Target, the UPF0102 protein IPM49_03105 from a Flavobacteriales bacterium: MATHLRTGAEGEQAACQWLLERGYRIEARNWRHGRLEVDIVARTGATLVIVEVKTRRSDRYDGPADAVGPAKQHKLYRAAEAYLDALGEDIAVRFDIITVWMDGAAPRIEHLEDAFYPTPDEETDEGPAPWPAR

Starting binder, a nanobody (VHH): EVQLVESGGGLVQPGGSLRLSCAASGFKFFNFRMSWVRQAPGKGLEWVATIYSISYRKDYVDSVKGRFTISRDNAKKSLYLQMNSLRAEDTAVYYCAKISRKTKSIDYRGQGTLVTVSS

This is the structural model for those sequences.
């Protein structure tokens, strides 16, 4: 097993543990819908939480370049829409980033709640998938 | 308490334009897909357009494609419908609607705003 694959899985496990210890329920891990992927789907109260996990091996911090970029954000928005449609639930959604540093004896966690927010795209008439109102 | 308040309707000549607004309150507006629906005199309710809450895809009934544009401003909790090249058959009461994911149908709608397209 490649070391980078083990490190990523360890980072995700640490993020799940962090969330569980803080009262979140984990609904899915590595959720896929077509080409859309979500690292962790969690719930806190009446809010669905879409979590992107960033795993680091060093105390080197790249600053804002480590943020989730617009293309990934849009994929996560589409993933959240698909997840909620499958559940048939009218609940709030939040997008979080959990950064896990694996550069010491124990993982260190930063949890950025509400890290990014969808904004309307005024010019898109061709959405990523058809979800007509019914 | 969920409230949806439509405005911007009025009398307009064929070929004219109007912009409808809907002020929303009492729910986390940005988490819900929103629609415009309309009811012409003596007719049933017709779906016009939907803007999705997360993906922001826009869907329109065929009769308004290219003429109407749905949009939203999540900071102002507002939904809009820009209506261009209006025709007599667009005459209707227009309603802002919150769509339930559970039932996939209208959860709440406002009291409506009248659009009359006439010479």
């Amino acid at each position: 097993m490649a070391t980078h694959l083990r490190t990523g899985a360890e980072g995700e496990q640490a993020a799940c543990q962090w969330l569980l210890e803080r009262g979140y329920r984990i609904e899915a891990r590595n959720w896929r819908h077509g080409r859309l992927e979500v690292d962790i789907v969690a719930r806190t109260g009446a809010t669905l939480v879409i979590v992107e996990v960033k795993t680091r091996r060093s105390d080197r911090y790249d600053g804002p370049a480590d943020a989730v970029g617009p293309a990934k954000q849009h994929k996560l928005y589409r993933a959240a829409e698909a997840y909620l449609d499958a559940l048939g639930e009218d609940i709030a959604v939040r997008f979080d980033i959990i950064t896990v540093w694996m550069d010491g004896a124990a993982p260190r966690i930063e949890h950025l709640e509400d890290a990014f927010y969808p904004t309307p795209d005024e010019e898109t008439d061709e959405g990523p998938a058809p979800w007509p109102a019914r | 308490e969920v409230q949806l308040v439509e405005s911007g309707g009025g009398l307009v000549q064929p070929g004219g334009s109007l912009r409808l607004s809907c002020a929303a309150s009492g729910f986390k507006f940005f988490n819900f897909r929103m629609s415009w629906v309309r009811q012409a005199p003596g007719k049933g309710l017709e779906w016009v357009a939907t803007i999705y809450s997360i993906s922001y895809r826009k869907d329109y009934v065929d009769s308004v494609k290219g003429r109407f544009t749905i949009s939203r401003d999540n900071a102002k909790k507002s939904l809009y419908l820009q209506m261009n090249s209006l025709r007599a058959e667009d005459t209707a009461v227009y309603y802002c609607a919150k769509i339930s994911r559970k039932t996939k149908s209208i959860d709440y709608r406002g009291q409506g705003t009248l659009v009359t397209v006439s010479s």

The site centers on a target helix carrying Y77, R78, A80, E81, L84 and D85. Beside it lie the loop from G88 to A92, strand residues V93 and F95, and a loop segment from P118 to P120, so the surface mixes acidic and hydrophobic side chains. At the start, the binder's CDR2 lies against the helix and the P118 segment, while CDR1 and CDR3 reach both the helix and target D90.

Residues are numbered sequentially along each chain, not by an antibody scheme, and belong to the binder unless marked as the target's. All structures and effects on binding described here are computed, not measured.

## Mutant 1: S53K/R101Y/S105E

Against the starting design, S53K/R101Y/S105E is predicted to make a poorer binder. In the starting complex, R101 in CDR3 forms salt bridges with target E81 and D85 and lies against target L84, E89 and D90. S53 in CDR2 and S105 in CDR3 only graze the target.

The mutant cannot be placed reliably, so its contacts are unknown. Losing a positive charge among acidic residues is a plausible cause, although the three changes cannot be separated. The starting design remains the current lead.

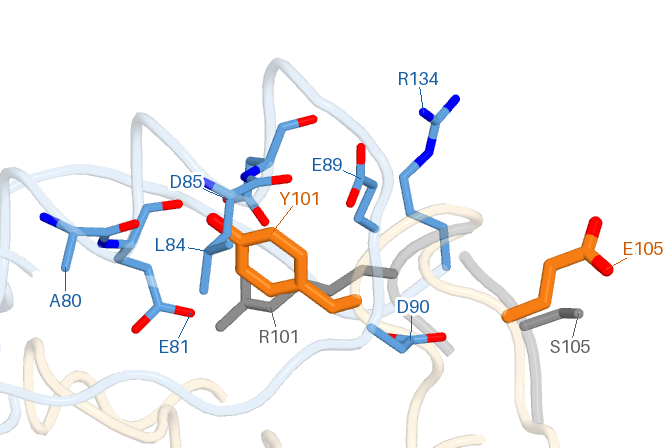
R101Y and S105E, with the mutant laid onto the earlier pose, showing old side chains in gray, new ones in orange and target A80, E81, L84, D85, E89, D90 and R134 in blue. Only one of the repeated predictions is pictured each time, with dashes for its possible hydrogen bonds; some don't hold up in repeat predictions, and the text doesn't count them.

## Mutant 2: K102H

K102H leaves the binder's predicted hold on the target about as it was. K102 in CDR3 only brushes target G88 and D90, which may be why its charge seems dispensable. The histidine mutant has no dependable pose in which to check this, and the change is not kept.

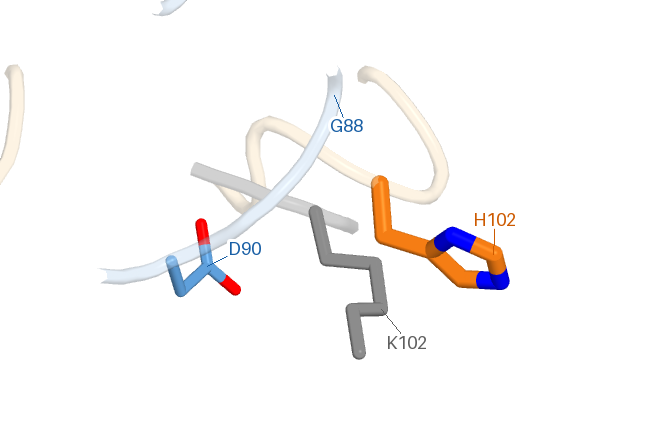
K102H beside target G88 and D90.

## Mutant 3: Y56V/D59T/R101Q

Here Y56V/D59T/R101Q is examined, and predicted binding is diminished. In the current lead, Y56 in CDR2 rests along target P118, T119 and P120 and hydrogen-bonds to the backbone of that P118. D59, also in CDR2, has no stable contact.

The mutant's placement is uncertain, but valine lacks the ring and hydroxyl of tyrosine, and neutral glutamine cannot reproduce the salt bridges of R101. Either loss could contribute, and the current lead stands.

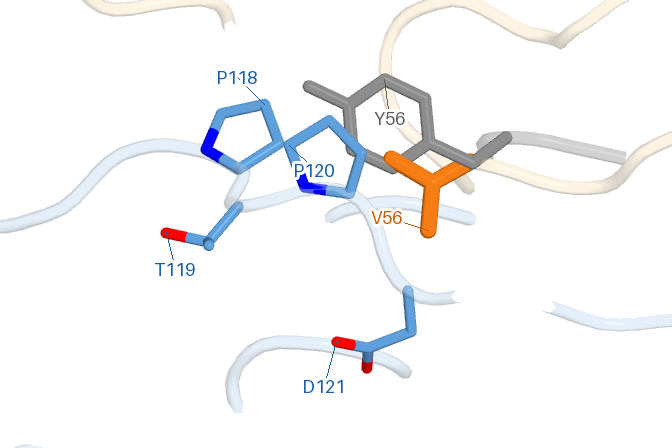
Y56V beside target P118, T119, P120 and D121.

## Mutant 4: F30S/S53P/S105E

Against the current lead, F30S/S53P/S105E is predicted to give a better binder. P53 sits against target E81, which serine barely reached. F30S in CDR1 gives up contact with target Y117, and E105 finds no steady partner.

The pose also shifts. N31 leaves target A92 and hydrogen-bonds to target D90 and the backbone of target I91, while S55 meets target Y77. R33 loses its salt bridge to target E81, and Y56 its hydrogen bond to target P118.

Proline restricts the backbone and may hold CDR2 in a useful shape, but no single change can take the credit. All three are carried forward.

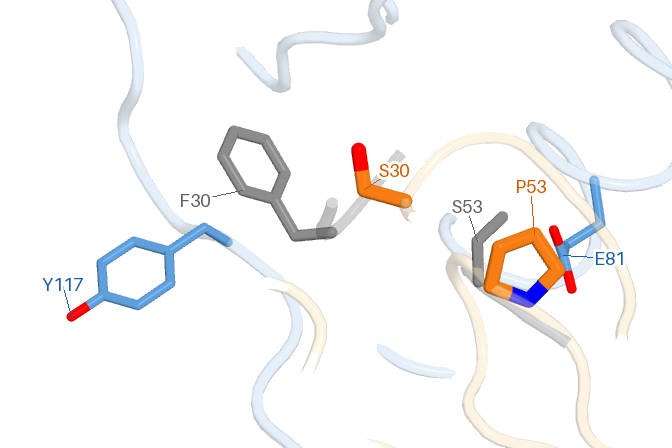
S53P and F30S with target E81 and Y117.

## Mutant 5: F32S

F32S tightens the modelled hold on the target. In CDR1, F32 presses a nonpolar ring against charged target D90, whereas the smaller serine hardly touches it.

The binder shifts, and K98 in CDR3 gains a salt bridge with target D90. N31 trades its hydrogen bonds for packing on that aspartate. R101 gains a hydrogen bond to the backbone of target E81, while S55 loses one to the same residue. Removing the ring plausibly gives the aspartate access to a more suitable, positive partner. F32S joins the current lead.

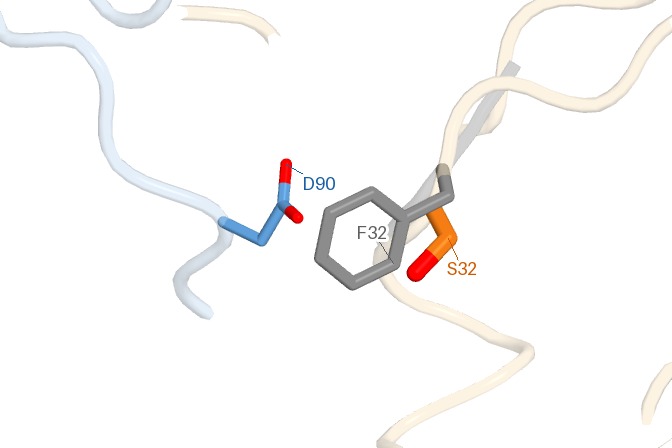
F32S beside target D90.

## Mutant 6: R33I

With R33I, computed binding is enhanced. This CDR1 change removes a salt bridge with target D85, which isoleucine only skims. However, K104 in CDR3 now pairs with that aspartate, and S55 regains its hydrogen bond to target E81, although I54 loses contact with target A80.

The benefit may come from these neighbors more than from isoleucine itself: a salt bridge can be expendable when another residue takes it over. R33I is carried forward.

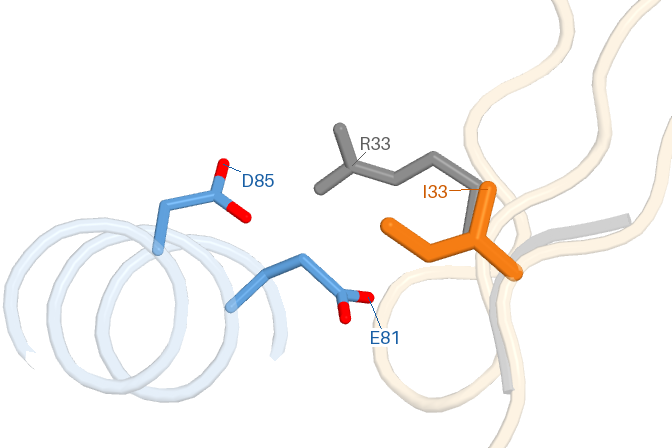
R33I beside target E81 and D85.

## Mutant 7: P53H

Compared with the current lead, P53H is predicted to make a far poorer binder. Proline fits against target E81, while histidine makes only glancing contact with target E81, L84 and I91. I54 gains contact with target L84, but N31 loses target I91.

This single change suggests that the compact shape or backbone restraint of proline matters here. P53 stays.

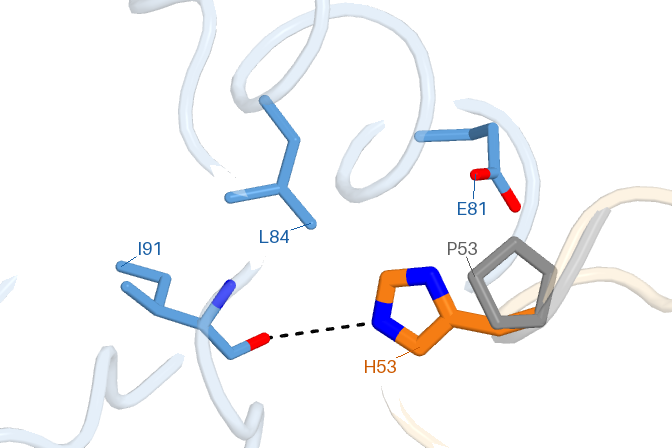
P53H near target E81, L84 and I91, with the old binder laid onto the new pose.

## Mutant 8: N31D/Y56G/K102R

N31D/Y56G/K102R loosens the predicted hold. Glycine removes the ring that lay along target P118, T119 and P120. N31 in CDR1 rested on target D90 and I91, whereas D31 barely reaches them and brings a negative charge toward an acidic loop. R102 only grazes target G88, against which lysine packed.

The pose shifts, and R101 moves some of its packing from target D85 to target D90. Every changed position loses contact, so the cost cannot be assigned to one, and none is kept.

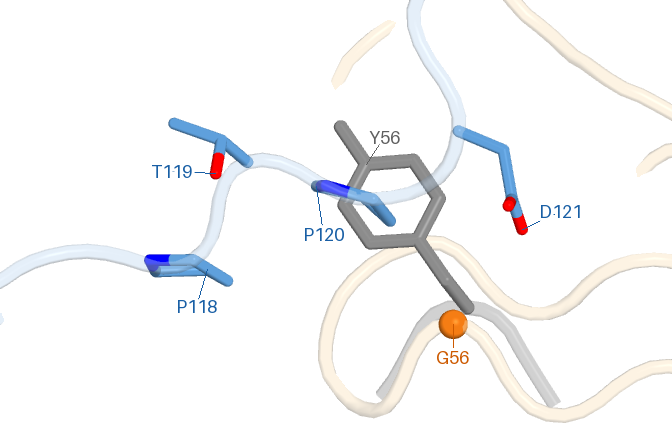
Y56G beside target P118, T119, P120 and D121.

## Mutant 9: I54M

Here the change is I54M, and modelled binding is greatly diminished. I54 in CDR2 nestles among target Y77, E81, V93 and F95. Methionine keeps the backbone hydrogen bond to target E81 but exchanges target Y77 and F95 for target A80 and P118.

The binder shifts, and N31, S55 and R101 each lose contacts. A longer, more flexible side chain apparently fits this hydrophobic patch less well, so I54 is retained.

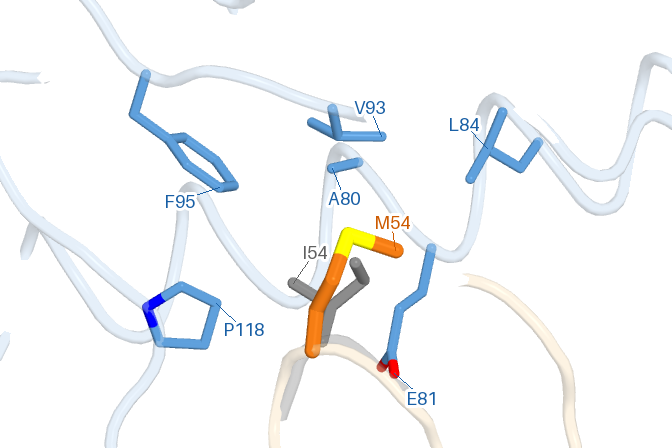
I54M among target A80, E81, L84, V93, F95 and P118, with the old binder laid onto the new pose.

## Mutant 10: I54L

Against the current lead, I54L is expected to give a far poorer binder. Leucine has the same atoms as isoleucine but branches one carbon farther from the backbone. Like methionine, it contacts target A80 and P118 in place of the aromatic target Y77 and F95, while keeping the backbone hydrogen bond.

The shared pattern suggests that hydrophobicity is not enough and that branching at the beta carbon matters. The current lead is unchanged.

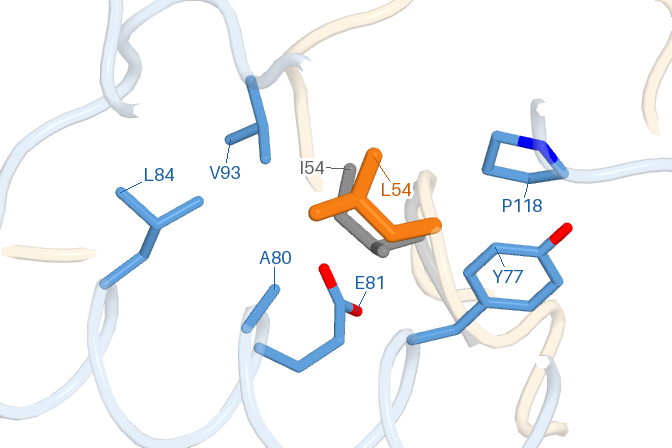
I54L among target Y77, A80, E81, L84, V93 and P118, with the old binder laid onto the new pose.

## Mutant 11: S55N

S55N leaves the computed hold looser. In CDR2, both residues lie against target Y77, R78 and E81 and bond to that glutamate through their backbone, but only serine adds a side-chain hydrogen bond to it.

The longer amide probably cannot put its donor where the hydroxyl sat. Elsewhere, N31 and I54 gain packing, and R101 loses its packing on target D85. S55 stays.

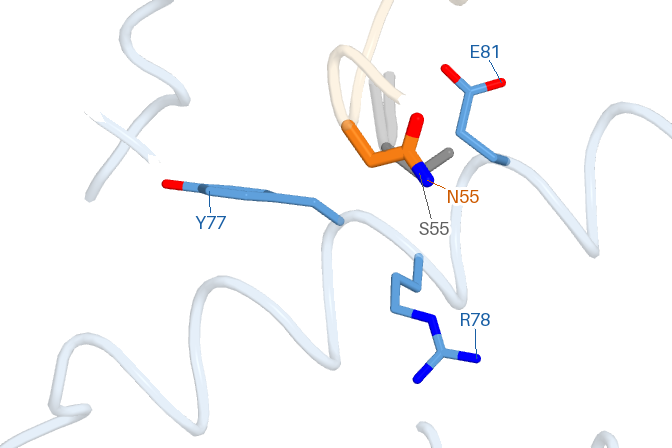
S55N beside target Y77, R78 and E81.

## Mutant 12: I33K/P53N/K102Y

With I33K/P53N/K102Y, predicted binding falls sharply. In the current lead, I33 skims target D85, P53 meets target E81, and K102 rests on target G88.

No trustworthy pose emerges to explain the result. Losing proline is a reasonable suspect given P53H, but the other changes may contribute, and all are set aside.

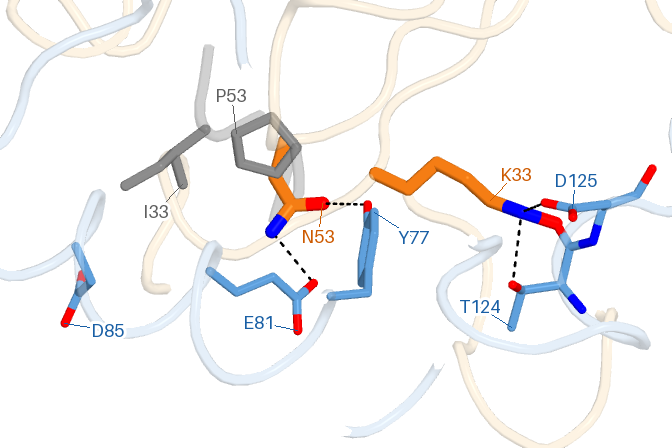
P53N and I33K with target Y77, E81, D85, T124 and D125.

## Mutant 13: S55T

S55T is predicted to leave the binder about as good as the current lead. Threonine retains the contacts of serine with target Y77, R78 and E81, including the side-chain hydrogen bond.

As with S55N, R101 loses its packing on target D85, so the missing hydroxyl is the likelier reason that asparagine fares worse. With no clear gain, S55T is not adopted.

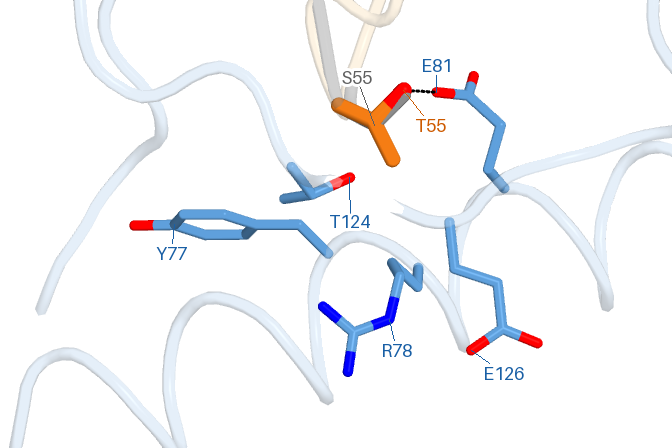
S55T near target Y77, R78, E81, T124 and E126, with the old binder laid onto the new pose.

## Mutant 14: P53H/S55N/K102Y

P53H/S55N/K102Y makes the expected hold far looser. It replaces the proline and hydroxyl that meet target E81, along with the lysine beside target G88.

The new contacts cannot be read with confidence. P53H and S55N are each unfavorable alone, so the result says little about K102Y. The current lead stands.

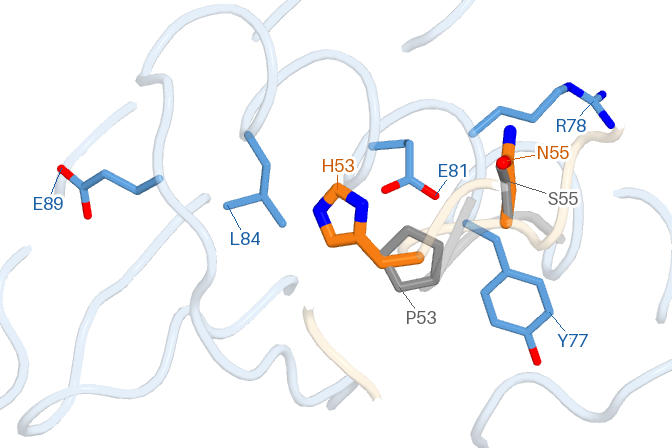
S55N and P53H near target Y77, R78, E81, L84 and E89, with the mutant laid onto the earlier pose.

## Mutant 15: I54V

Here I54V is examined, and predicted binding is essentially unaffected. The shorter valine loses target V93 but keeps target Y77, E81 and F95, as well as the backbone hydrogen bond.

Valine is beta-branched like isoleucine, and it preserves the aromatic contacts that leucine and methionine lose. This supports the inference that shape governs the position. The current lead keeps I54.

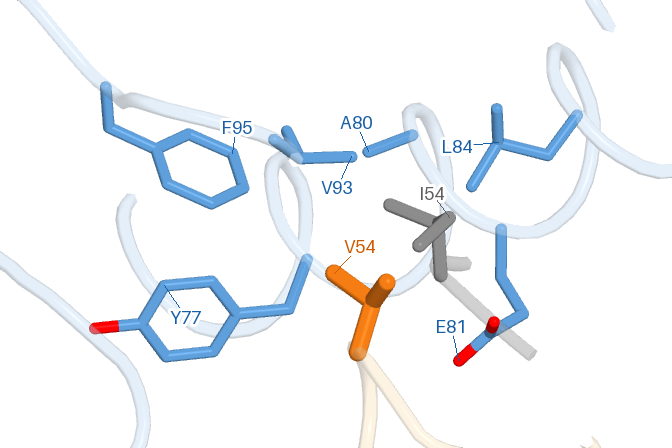
I54V among target Y77, A80, E81, L84, V93 and F95.

## Mutant 16: R101N

Against the current lead, R101N is predicted to make a far poorer binder. R101 forms salt bridges with target E81, D85 and D90, lies against target L84 and G88, and hydrogen-bonds to the backbone of target E89.

The mutant has no reliable placement, but a short, neutral asparagine is unlikely to span this acidic cluster. That reading also fits the poorer mutants containing R101Y and R101Q. R101 is retained.

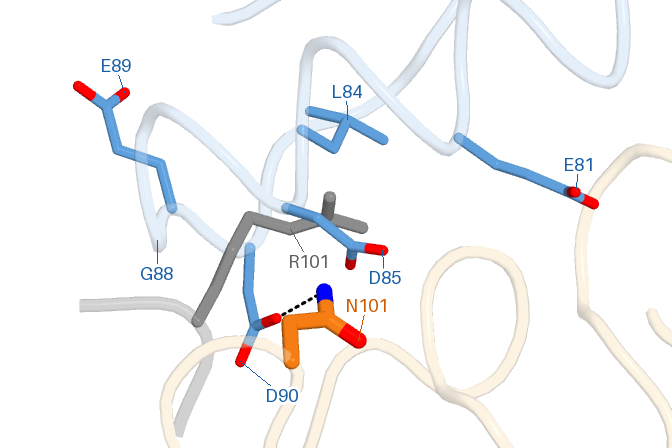
R101N among target E81, L84, D85, G88, E89 and D90.

## The resulting design

The best design overall is mutant 6, which carries F30S/F32S/R33I/S53P/S105E. It is predicted to bind far better than the start, and its interface is modelled with confidence.

Its sequence: EVQLVESGGGLVQPGGSLRLSCAASGFKFSNSIMSWVRQAPGKGLEWVATIYPISYRKDYVDSVKGRFTISRDNAKKSLYLQMNSLRAEDTAVYYCAKISRKTKEIDYRGQGTLVTVSS

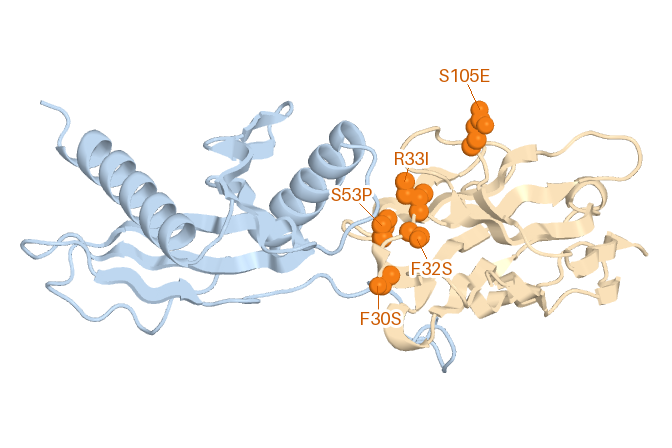
The whole final complex, with the target in pale blue, the binder in pale orange and the side chains that differ from the start as orange spheres.

## What this target wants from a binder

The predictions favor a closely fitted CDR2 around target E81: proline at 53, a beta-branched isoleucine or valine at 54 to reach target Y77 and F95, and a small hydroxyl side chain, serine or threonine, at 55. Tyrosine at 56 covers target P118 to P120, though the evidence for keeping it comes only from combined changes.

In CDR3, they favor well-placed positive charge, chiefly arginine at 101, with K98 and K104 modelled as partners for target D90 and D85. In CDR1, serine is preferred to phenylalanine at 32 and isoleucine to arginine at 33, perhaps because they let those lysines engage.

The changes to avoid, on these predictions, are histidine at 53, leucine or methionine at 54, asparagine at 55 and a neutral replacement for R101.